The surface this antibody Fv covered on Drosophila melanogaster barrier-to-autointegration factor was mostly helical, comprising the acidic end of the C-terminal helix, the neighbouring N-terminal segment and the edge of another helix. Every structure and binding verdict here came from computation, and none from experiment.

Target sequence: MSGTSQKHRNFVAEPMGNKSVTELAGIGETLGGRLKDAGFDMAYTVLGQYLVLKKDEELFKDWMKEVCHASSKQASDCYNCLNDWCEEFL

Starting Fv: VH: QVQLVQSGAEVKKPGASVKVSCKASGYTITKYSMNWMRQAPGQGLEWMGWIKSSGDRTTYADKFQGRVTFTLDTSISTAYMELSRLRSDDTAVYYCARLRIKRNRFDSYWGQGTLVTVSS VL: DVVMTQSPLSLPVTLGQPASISCRSSQSLLMGTGRIRLHWYLQKPGQSPQLLIYLASNRDSGVPDRFSGSGSGTDFTLKISRVEAEDVGVYYCMQHDIFTSTFGQGTKLEIK

Predicted structure:
Amino acid sequence: MSGTSQKHRNFVAEPMGNKSVTELAGIGETLGGRLKDAGFDMAYTVLGQYLVLKKDEELFKDWMKEVCHASSKQASDCYNCLNDWCEEFL
Amino acid sequence: QVQLVQSGAEVKKPGASVKVSCKASGYTITKYSMNWMRQAPGQGLEWMGWIKSSGDRTTYADKFQGRVTFTLDTSISTAYMELSRLRSDDTAVYYCARLRIKRNRFDSYWGQGTLVTVSS
Amino acid sequence: DVVMTQSPLSLPVTLGQPASISCRSSQSLLMGTGRIRLHWYLQKPGQSPQLLIYLASNRDSGVPDRFSGSGSGTDFTLKISRVEAEDVGVYYCMQHDIFTSTFGQGTKLEIK
Repeated sequence: MSGTSQKHRNFVAEPMGNKSVTELAGIGETLGGRLKDAGFDMAYTVLGQYLVLKKDEELFKDWMKEVCHASSKQASDCYNCLNDWCEEFL
Repeated sequence: QVQLVQSGAEVKKPGASVKVSCKASGYTITKYSMNWMRQAPGQGLEWMGWIKSSGDRTTYADKFQGRVTFTLDTSISTAYMELSRLRSDDTAVYYCARLRIKRNRFDSYWGQGTLVTVSS
Repeated sequence: DVVMTQSPLSLPVTLGQPASISCRSSQSLLMGTGRIRLHWYLQKPGQSPQLLIYLASNRDSGVPDRFSGSGSGTDFTLKISRVEAEDVGVYYCMQHDIFTSTFGQGTKLEIK
């Protein structure tokens, strides 16, 4: 199995509960700090934005770039992590 | 109704490539992964990998890594599997399938299969 | 990678008699949702595989109730209470999640 990080696999293995935003794939301490500063401190708050955008890939990635200056790869990793989590649990 | 219709049988020489198409109808191809399997004559089913339009992601089984490429053309709702540097033991029926666990259900929709024969 | 191992690989059965096929996985197939990502297929001669049992124990639509699946964790069983002529073919167990799919080697059921 290639192309999917261990962080991604760990996140989608169970319900997200009250996990920090930094447990999402693509979101480390730097991006997590910026997201927390913008009011998105829990993984579920980022999921909320993903759902408000109706799971639209381009819109969500653009939001990540605007809100926390995510690179294209970081935004893509986060999107894929949420998309797979929703496939499992929603 | 979900339907997967594959391209016709092909005969190839060793060293060539083959590209099998899988046209989807009855659902939005970009929302689900498309899986590829093959079955050599008299042998079992073998998973080759999947492609998912979300995030432009592919996964290839280790055995096929480096020789297989999956692509999508969303404008015509068609998935493609290309296998390169063909060998005689690549002779098989190739299947596309939509496989998904959803709540308490399992979606399993298969194409009709495409026979690829590799002979000198 | 998940390895799926079936036994037996060849299963000659007298019409009307029961049949049982075993499938073992190299790791637990229990998902975080409580669902079991194990499925059974029948491939009749000349056809694409047809789903029989999904999520270990649920019969797919139109599958006769003589077919049943059981098991959890790593050990699974498909049972046919009374084999009929239409049951001839190759039976596969398959594990599936959003990351991978893996088939067992297949069990060829024949009427003897």

Numbering is sequential along each chain and follows no antibody scheme. At the start, heavy-chain K52, R57 and R100 formed salt bridges with the target's D84/E87 pair. Light-chain T33, R35 and I98 gathered around target D84 to F89, while light-chain F99 and T100 lay against the N-terminal segment. Each mutant was built on and compared with the best design so far, called the template.

## Mutant 1: light-chain T33V

Light-chain T33V, in CDR-L1, was predicted to bind worse. Threonine had rested against target F89, and valine kept that contact while also reaching target P15. The extra packing did not explain the decline, though losing a hydroxyl beside an acidic surface may have mattered. The starting design remained the template.

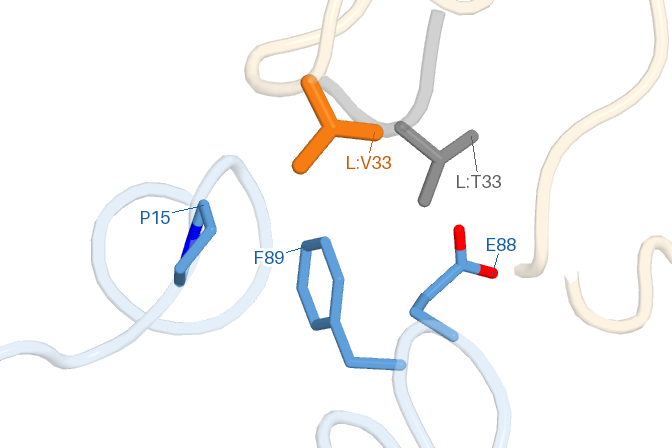
Light-chain T33V, with the old side chain in gray, the new one in orange and target P15, E88 and F89 in blue. Dashes in these pictures mark polar contacts in a single prediction; only those that persist from model to model count as bonds in the text.

## Mutant 2: light-chain I98R

Predicted affinity increased with light-chain I98R in CDR-L3. Isoleucine had presented a hydrocarbon to three carboxylates, target D84, E87 and E88. Arginine still packed against D84 and E87 and added salt bridges to E87 and E88, probably a better match for this patch even though heavy-chain K52 lost its own bridges. This mutant became the template.

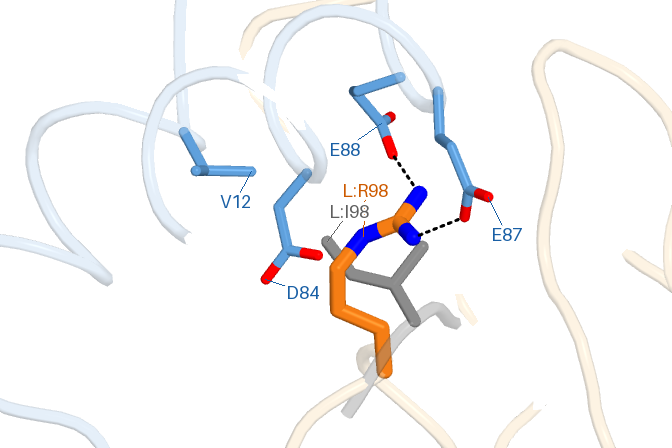
Light-chain I98R beside target V12, D84, E87 and E88.

## Mutant 3: light-chain R35H

Light-chain R35H, in CDR-L1, was predicted to be strongly deleterious. In the template, the arginine held target E88 by both a salt bridge and a hydrogen bond to its backbone. With histidine, the Fv could not be placed reliably, perhaps because a shorter, mostly neutral side chain could not replace that grip. R35 stayed.

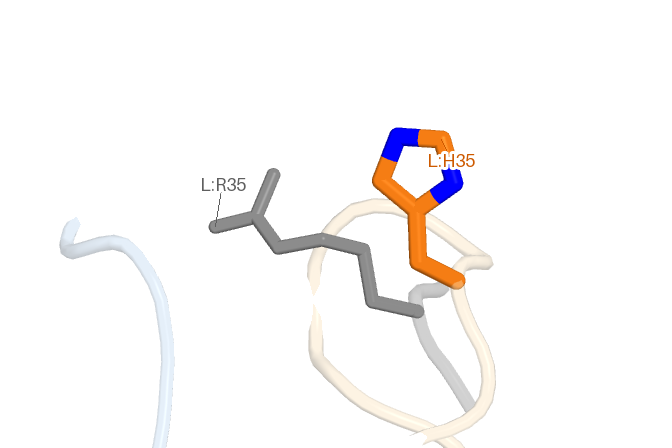
Light-chain R35H, with the old binder laid onto the new pose and no target residue near enough to draw.

## Mutant 4: light-chain R98N

The light-chain R98N mutant was expected to be a far weaker binder and was dropped. Arginine had bridged target E87 and E88, whereas asparagine left the binding geometry uncertain. Polarity alone seemed insufficient at this position, where charge and reach probably both counted.

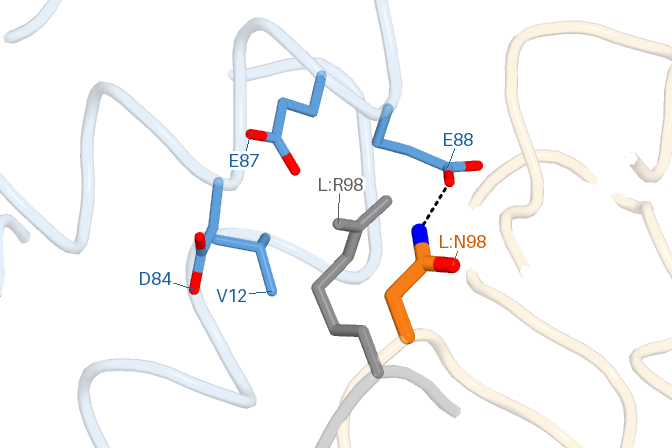
Light-chain R98N with target V12, D84, E87 and E88.

## Mutant 5: heavy-chain G55T, R57L and T58Y

Together, heavy-chain G55T, R57L and T58Y in CDR-H2 were computed to be highly unfavorable. The G55 backbone had hydrogen-bonded to target E57 and N80, R57 had paired with target D84, and T58 had only grazed target G3. No dependable arrangement emerged for the mutant. Losing the salt bridge or glycine's flexibility could have been responsible, but the effects were not separable, and none of the three was kept.

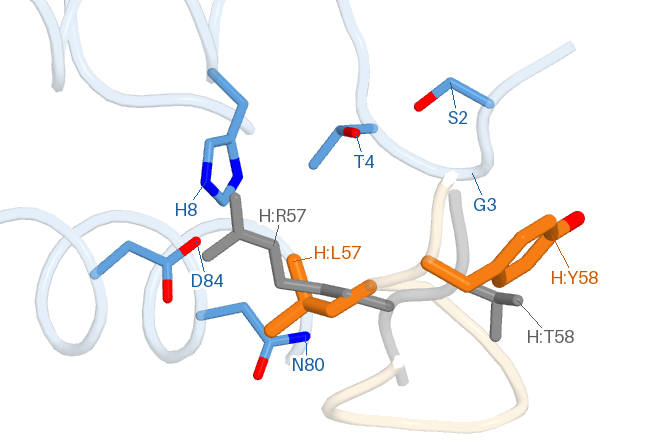
Heavy-chain R57L and T58Y near target S2, G3, T4, H8, N80 and D84, with the old binder laid onto the new pose.

## Mutant 6: heavy-chain R103T

Predicted affinity decreased sharply with heavy-chain R103T in CDR-H3. Arginine had lain against the target's last residue, L90, hydrogen-bonded to its backbone and shared a main-chain hydrogen bond with target E87. The threonine mutant had no trustworthy docking, possibly because its side chain was too short to cover the target's C-terminus. The template was unchanged.

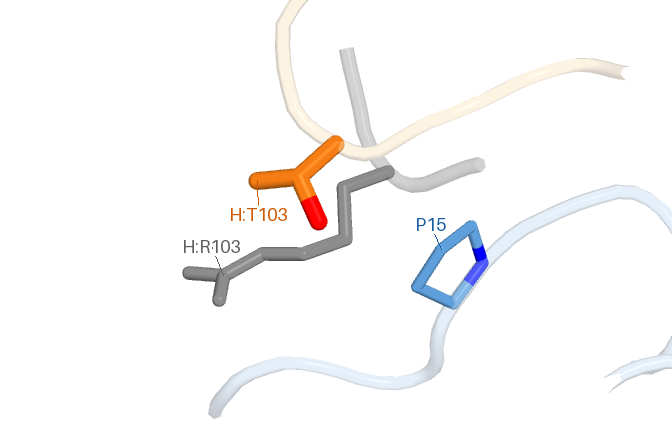
Heavy-chain R103T and target P15, with the old binder superposed on the new pose.

## Mutant 7: heavy-chain T58L and R100Y, light-chain T33S

The combination of heavy-chain T58L and R100Y with light-chain T33S was predicted to bind far better. In CDR-H3, Y100 replaced a salt bridge to target E87 with a hydrogen bond and packing. Light-chain S33 kept its contact with target F89 and now also packed against and hydrogen-bonded to target E88. Heavy-chain L58, like the threonine, hardly met target G3, while the heavy-chain G55 backbone gained a bond to target S76.

Hydroxyl groups are good partners for carboxylates, which may explain the gain, but no single substitution could be credited. All three entered the template.

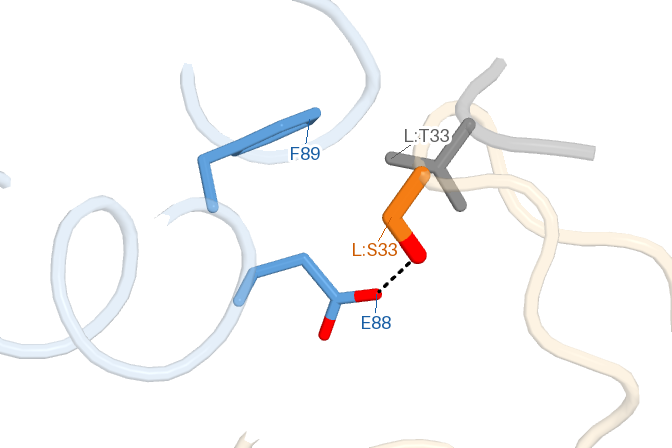
Light-chain T33S next to target E88 and F89.

## Mutant 8: heavy-chain R103I

Heavy-chain R103I was computed to be unfavorable. Isoleucine preserved the packing against target L90 and made a main-chain bond with target E87, but the hydrogen bond to the L90 backbone disappeared. Hydrophobic bulk apparently did only part of arginine's job, and R103 was retained.

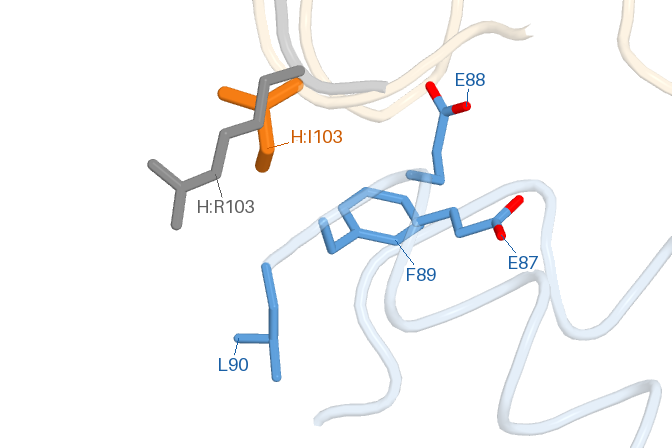
Heavy-chain R103I with target E87, E88, F89 and L90.

## Mutant 9: heavy-chain S54N and G55Y, light-chain M31H

Heavy-chain S54N and G55Y plus light-chain M31H were predicted to be neutral overall. The two heavy-chain positions gave up hydrogen bonds to target E57, S76, Y79 and N80, although neighbouring D56 picked up S76 and N80. Light-chain M31 had only brushed target E88, whereas histidine bonded to the target V12 backbone and packed against A13, E88 and F89. Gains and losses may have cancelled, and the template stood.

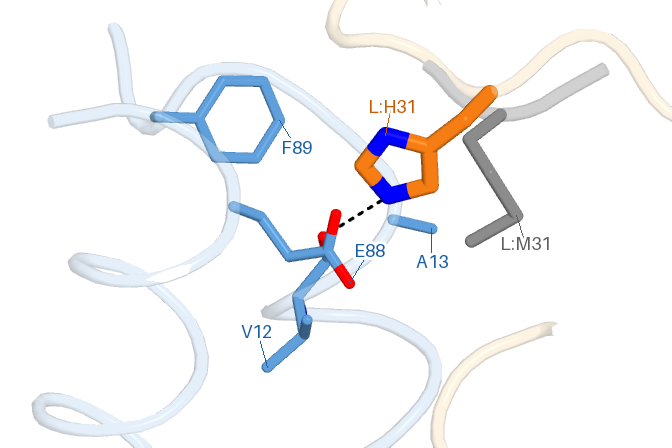
Light-chain M31H among target V12, A13, E88 and F89.

## Mutant 10: heavy-chain T59H

With heavy-chain T59H in CDR-H2, the Fv was expected to be a weaker binder. Histidine settled against target G3, which threonine had scarcely reached, and heavy-chain L58 and Q65 gained bonds to the target's N-terminus. However, heavy-chain G55 lost its backbone bonds to target E57, S76 and N80. That looked like a poor exchange, and T59 stayed.

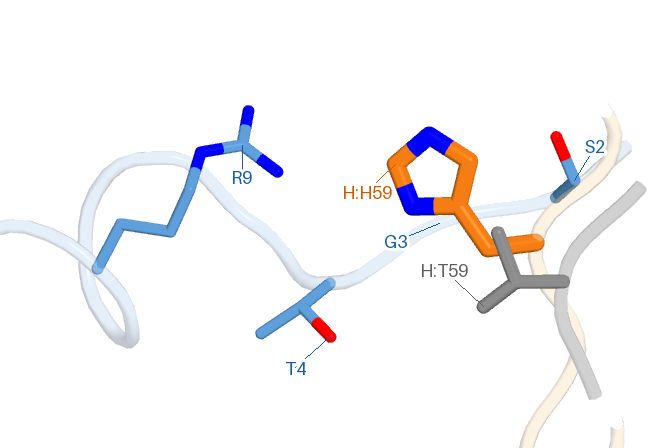
Heavy-chain T59H near target S2, G3, T4 and R9.

## Mutant 11: heavy-chain R57Y, light-chain R35K and T100G

Heavy-chain R57Y with light-chain R35K and T100G was predicted to bind far worse. Tyrosine traded the salt bridge to target D84 for hydrogen bonds to target H8 and D84 and broader packing. Lysine, despite its charge, lost all of arginine's contacts with target E88 and only skimmed target L90. Light-chain position 100 had no stable contact before or after.

The Fv also shifted, and heavy-chain S54 and G55 let go of target E57. Removing two arginine salt bridges was a plausible cause, though neither was isolated here. The set was discarded.

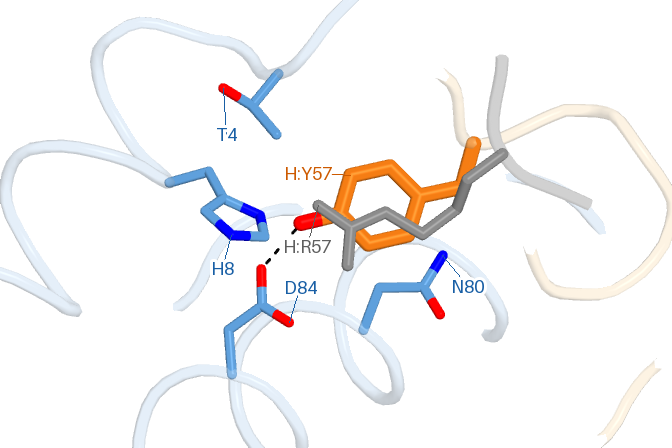
Heavy-chain R57Y with target T4, H8, N80 and D84.

## Mutant 12: heavy-chain S54G, R57Y and Y100L

Predicted affinity decreased when heavy-chain S54G, R57Y and Y100L were combined. Glycine lost serine's hydrogen bonds to target E57 and Y79, and leucine kept little of tyrosine's contact with target E87. Y57 again bonded to target H8 and D84 in place of the salt bridge. Heavy-chain K52 regained its bridges to target D84 and E87, apparently too little to offset these losses and those of the G55 backbone bonds. Nothing was carried forward.

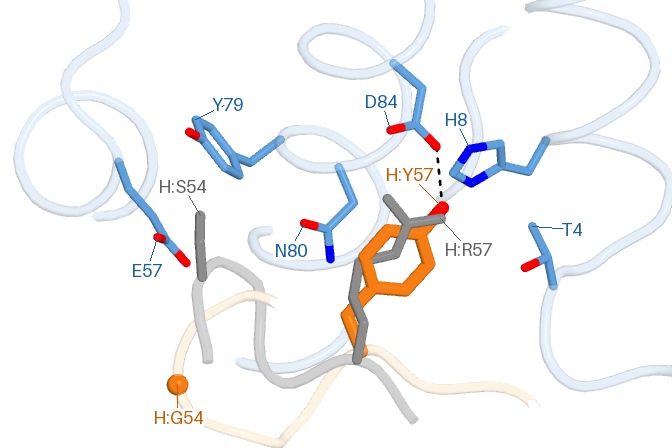
Heavy-chain R57Y and S54G with target T4, H8, E57, Y79, N80 and D84.

## Mutant 13: light-chain M31S

Light-chain M31S left predicted affinity about the same. Serine turned a marginal contact with target E88 into a hydrogen bond, while heavy-chain Y100 lost its bond to target E87. One polar contact may simply have replaced another, and the template kept methionine.

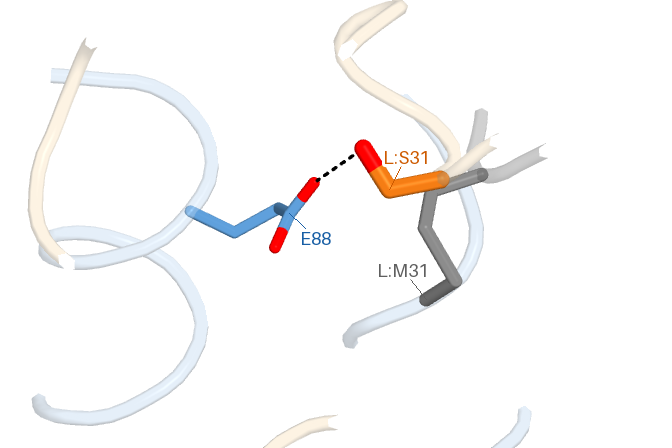
Light-chain M31S beside target E88.

## Mutant 14: heavy-chain R105Y

Heavy-chain R105Y, in CDR-H3, was predicted to be neutral and was not adopted. Neither side chain engaged the target consistently, which probably explained the tolerance. Elsewhere, light-chain R98 gained contacts with target E87 and E88 as heavy-chain Y100 lost its hold on E87.

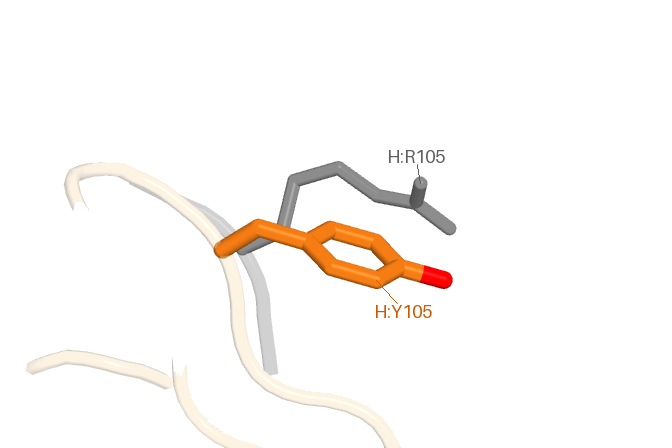
Heavy-chain R105Y, with no target residue close enough to show.

## Mutant 15: light-chain S33H

A large decrease in predicted affinity followed light-chain S33H. Serine had hydrogen-bonded to target E88, whereas histidine left E88 and lay against target P15 and F89, much as valine had. Heavy-chain S54 and G55 also lost their bonds to target E57. The position seemed to prefer a small hydroxyl-bearing residue over added bulk, and S33 remained.

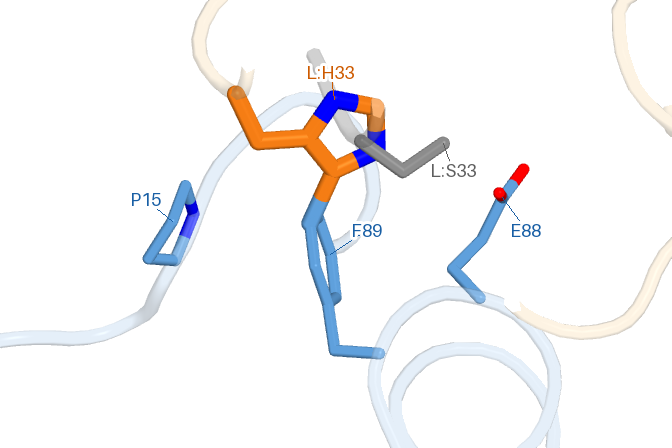
Light-chain S33H with target P15, E88 and F89.

## Mutant 16: heavy-chain T59Y

Heavy-chain T59Y was computed to be strongly unfavorable and was set aside. Where threonine had just grazed target G3, tyrosine packed against target M1. Heavy-chain S54 and G55 lost bonds to target E57, G55 also lost target S76, and heavy-chain D56 approached the like-charged target D77. As with histidine, a ring here may have pulled CDR-H2 away from more useful contacts.

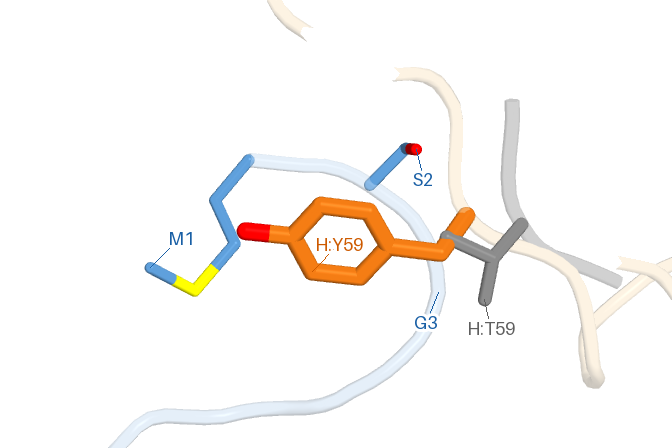
Heavy-chain T59Y near target M1, S2 and G3.

## Mutant 17: heavy-chain K102N

Heavy-chain K102N, in CDR-H3, was predicted to be slightly beneficial. Both lysine and asparagine made only glancing contact with target E87, so the contacts did not explain the small gain. N102 joined the template.

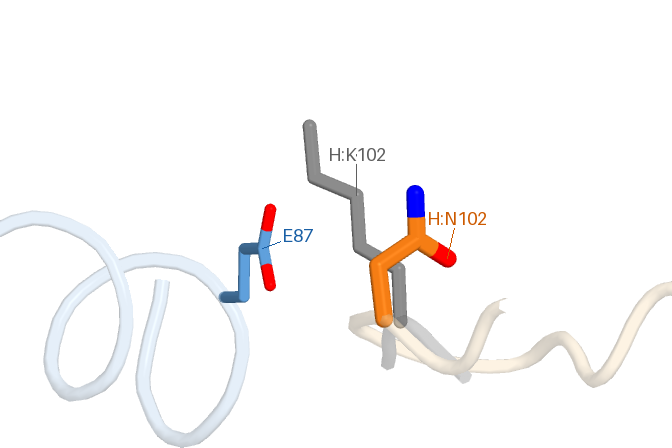
Heavy-chain K102N near target E87.

## Mutant 18: heavy-chain I101L

The heavy-chain I101L mutant was expected to bind about as well as the template. Either isomer sat at the fringe of target E87, so rearranging the branch presumably mattered little, despite some reshuffled hydrogen bonds elsewhere. I101 was kept.

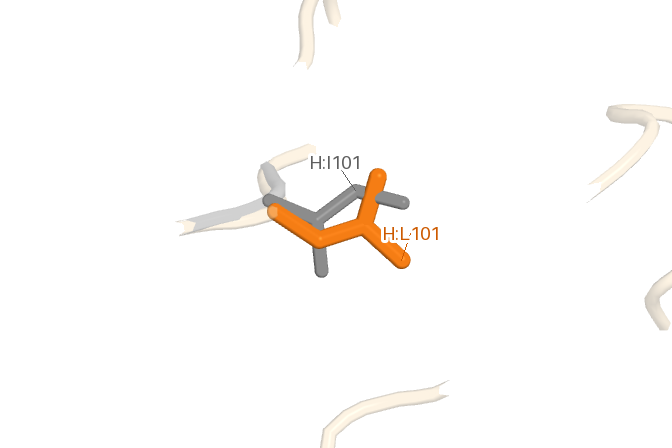
Heavy-chain I101L, with no target residue within drawing distance.

## Mutant 19: light-chain F99Q

Light-chain F99Q, in CDR-L3, was predicted to be deleterious. Phenylalanine had spanned target T4, H8, R9 and V12. Glutamine added hydrogen bonds to target T4 and D84 but no longer covered H8 or V12, suggesting that the ring's broad packing was worth more than the new polar contacts. F99 stayed.

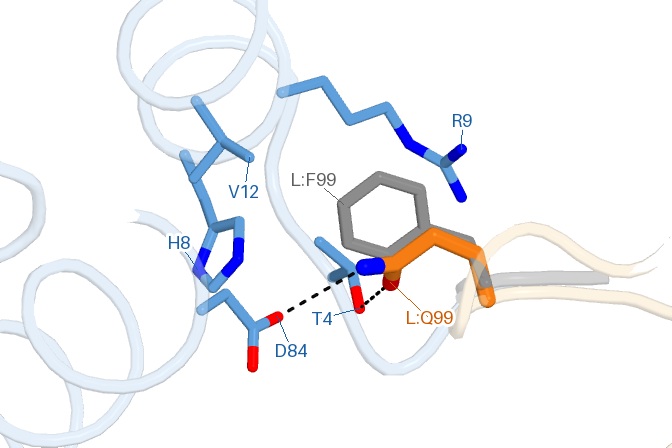
Light-chain F99Q with target T4, H8, R9, V12 and D84.

## The final design and what the target favored

The best design was mutant 17, predicted to bind far better than the start. It carried heavy-chain T58L, R100Y and K102N with light-chain T33S and I98R.

Final Fv: VH: QVQLVQSGAEVKKPGASVKVSCKASGYTITKYSMNWMRQAPGQGLEWMGWIKSSGDRLTYADKFQGRVTFTLDTSISTAYMELSRLRSDDTAVYYCARLYINRNRFDSYWGQGTLVTVSS VL: DVVMTQSPLSLPVTLGQPASISCRSSQSLLMGSGRIRLHWYLQKPGQSPQLLIYLASNRDSGVPDRFSGSGSGTDFTLKISRVEAEDVGVYYCMQHDRFTSTFGQGTKLEIK

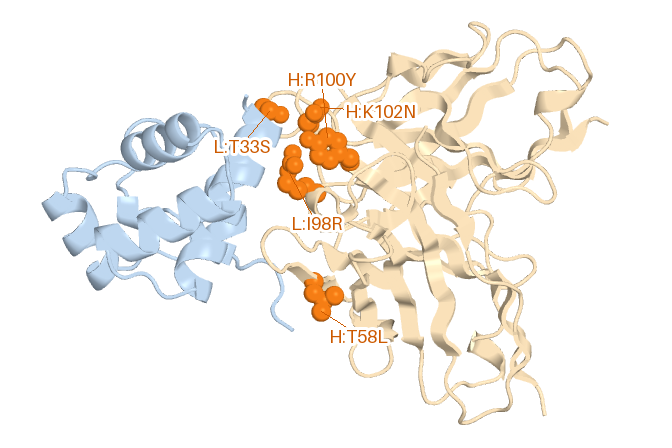
The whole final complex, with the target in pale blue, the binder in pale orange and the side chains that differ from the start as orange spheres.

Above all, the predictions favored long, positively charged side chains around the target's acidic C-terminal end. Light-chain R98 bridged target E87 and E88, light-chain R35 held E88, and heavy-chain R103 covered target L90. Heavy-chain R57 paired with target D84, although it was only ever replaced alongside other substitutions. Placement seemed to matter more than net charge, since the peripheral charges at heavy-chain 102 and 105 were dispensable.

Around those arginines, the models favored a small hydroxyl at light-chain 33 facing target E88 and an aromatic ring at light-chain 99 against the target's N-terminal segment. Heavy-chain Y100 against target E87 belonged to a favorable set but was never tested alone. Small residues at heavy-chain 54 and 55 supplied hydrogen bonds to target E57, Y79 and N80, and these were lost without a predicted penalty only when new contacts appeared at heavy-chain 56 and light-chain 31.

The predictions argued against shortening or neutralizing the contacting arginines, putting valine or histidine at light-chain 33, placing a ring at heavy-chain 59, or exchanging light-chain F99 for glutamine. Several of these added contacts and still lowered predicted affinity, so each new contact had to be weighed against what it displaced.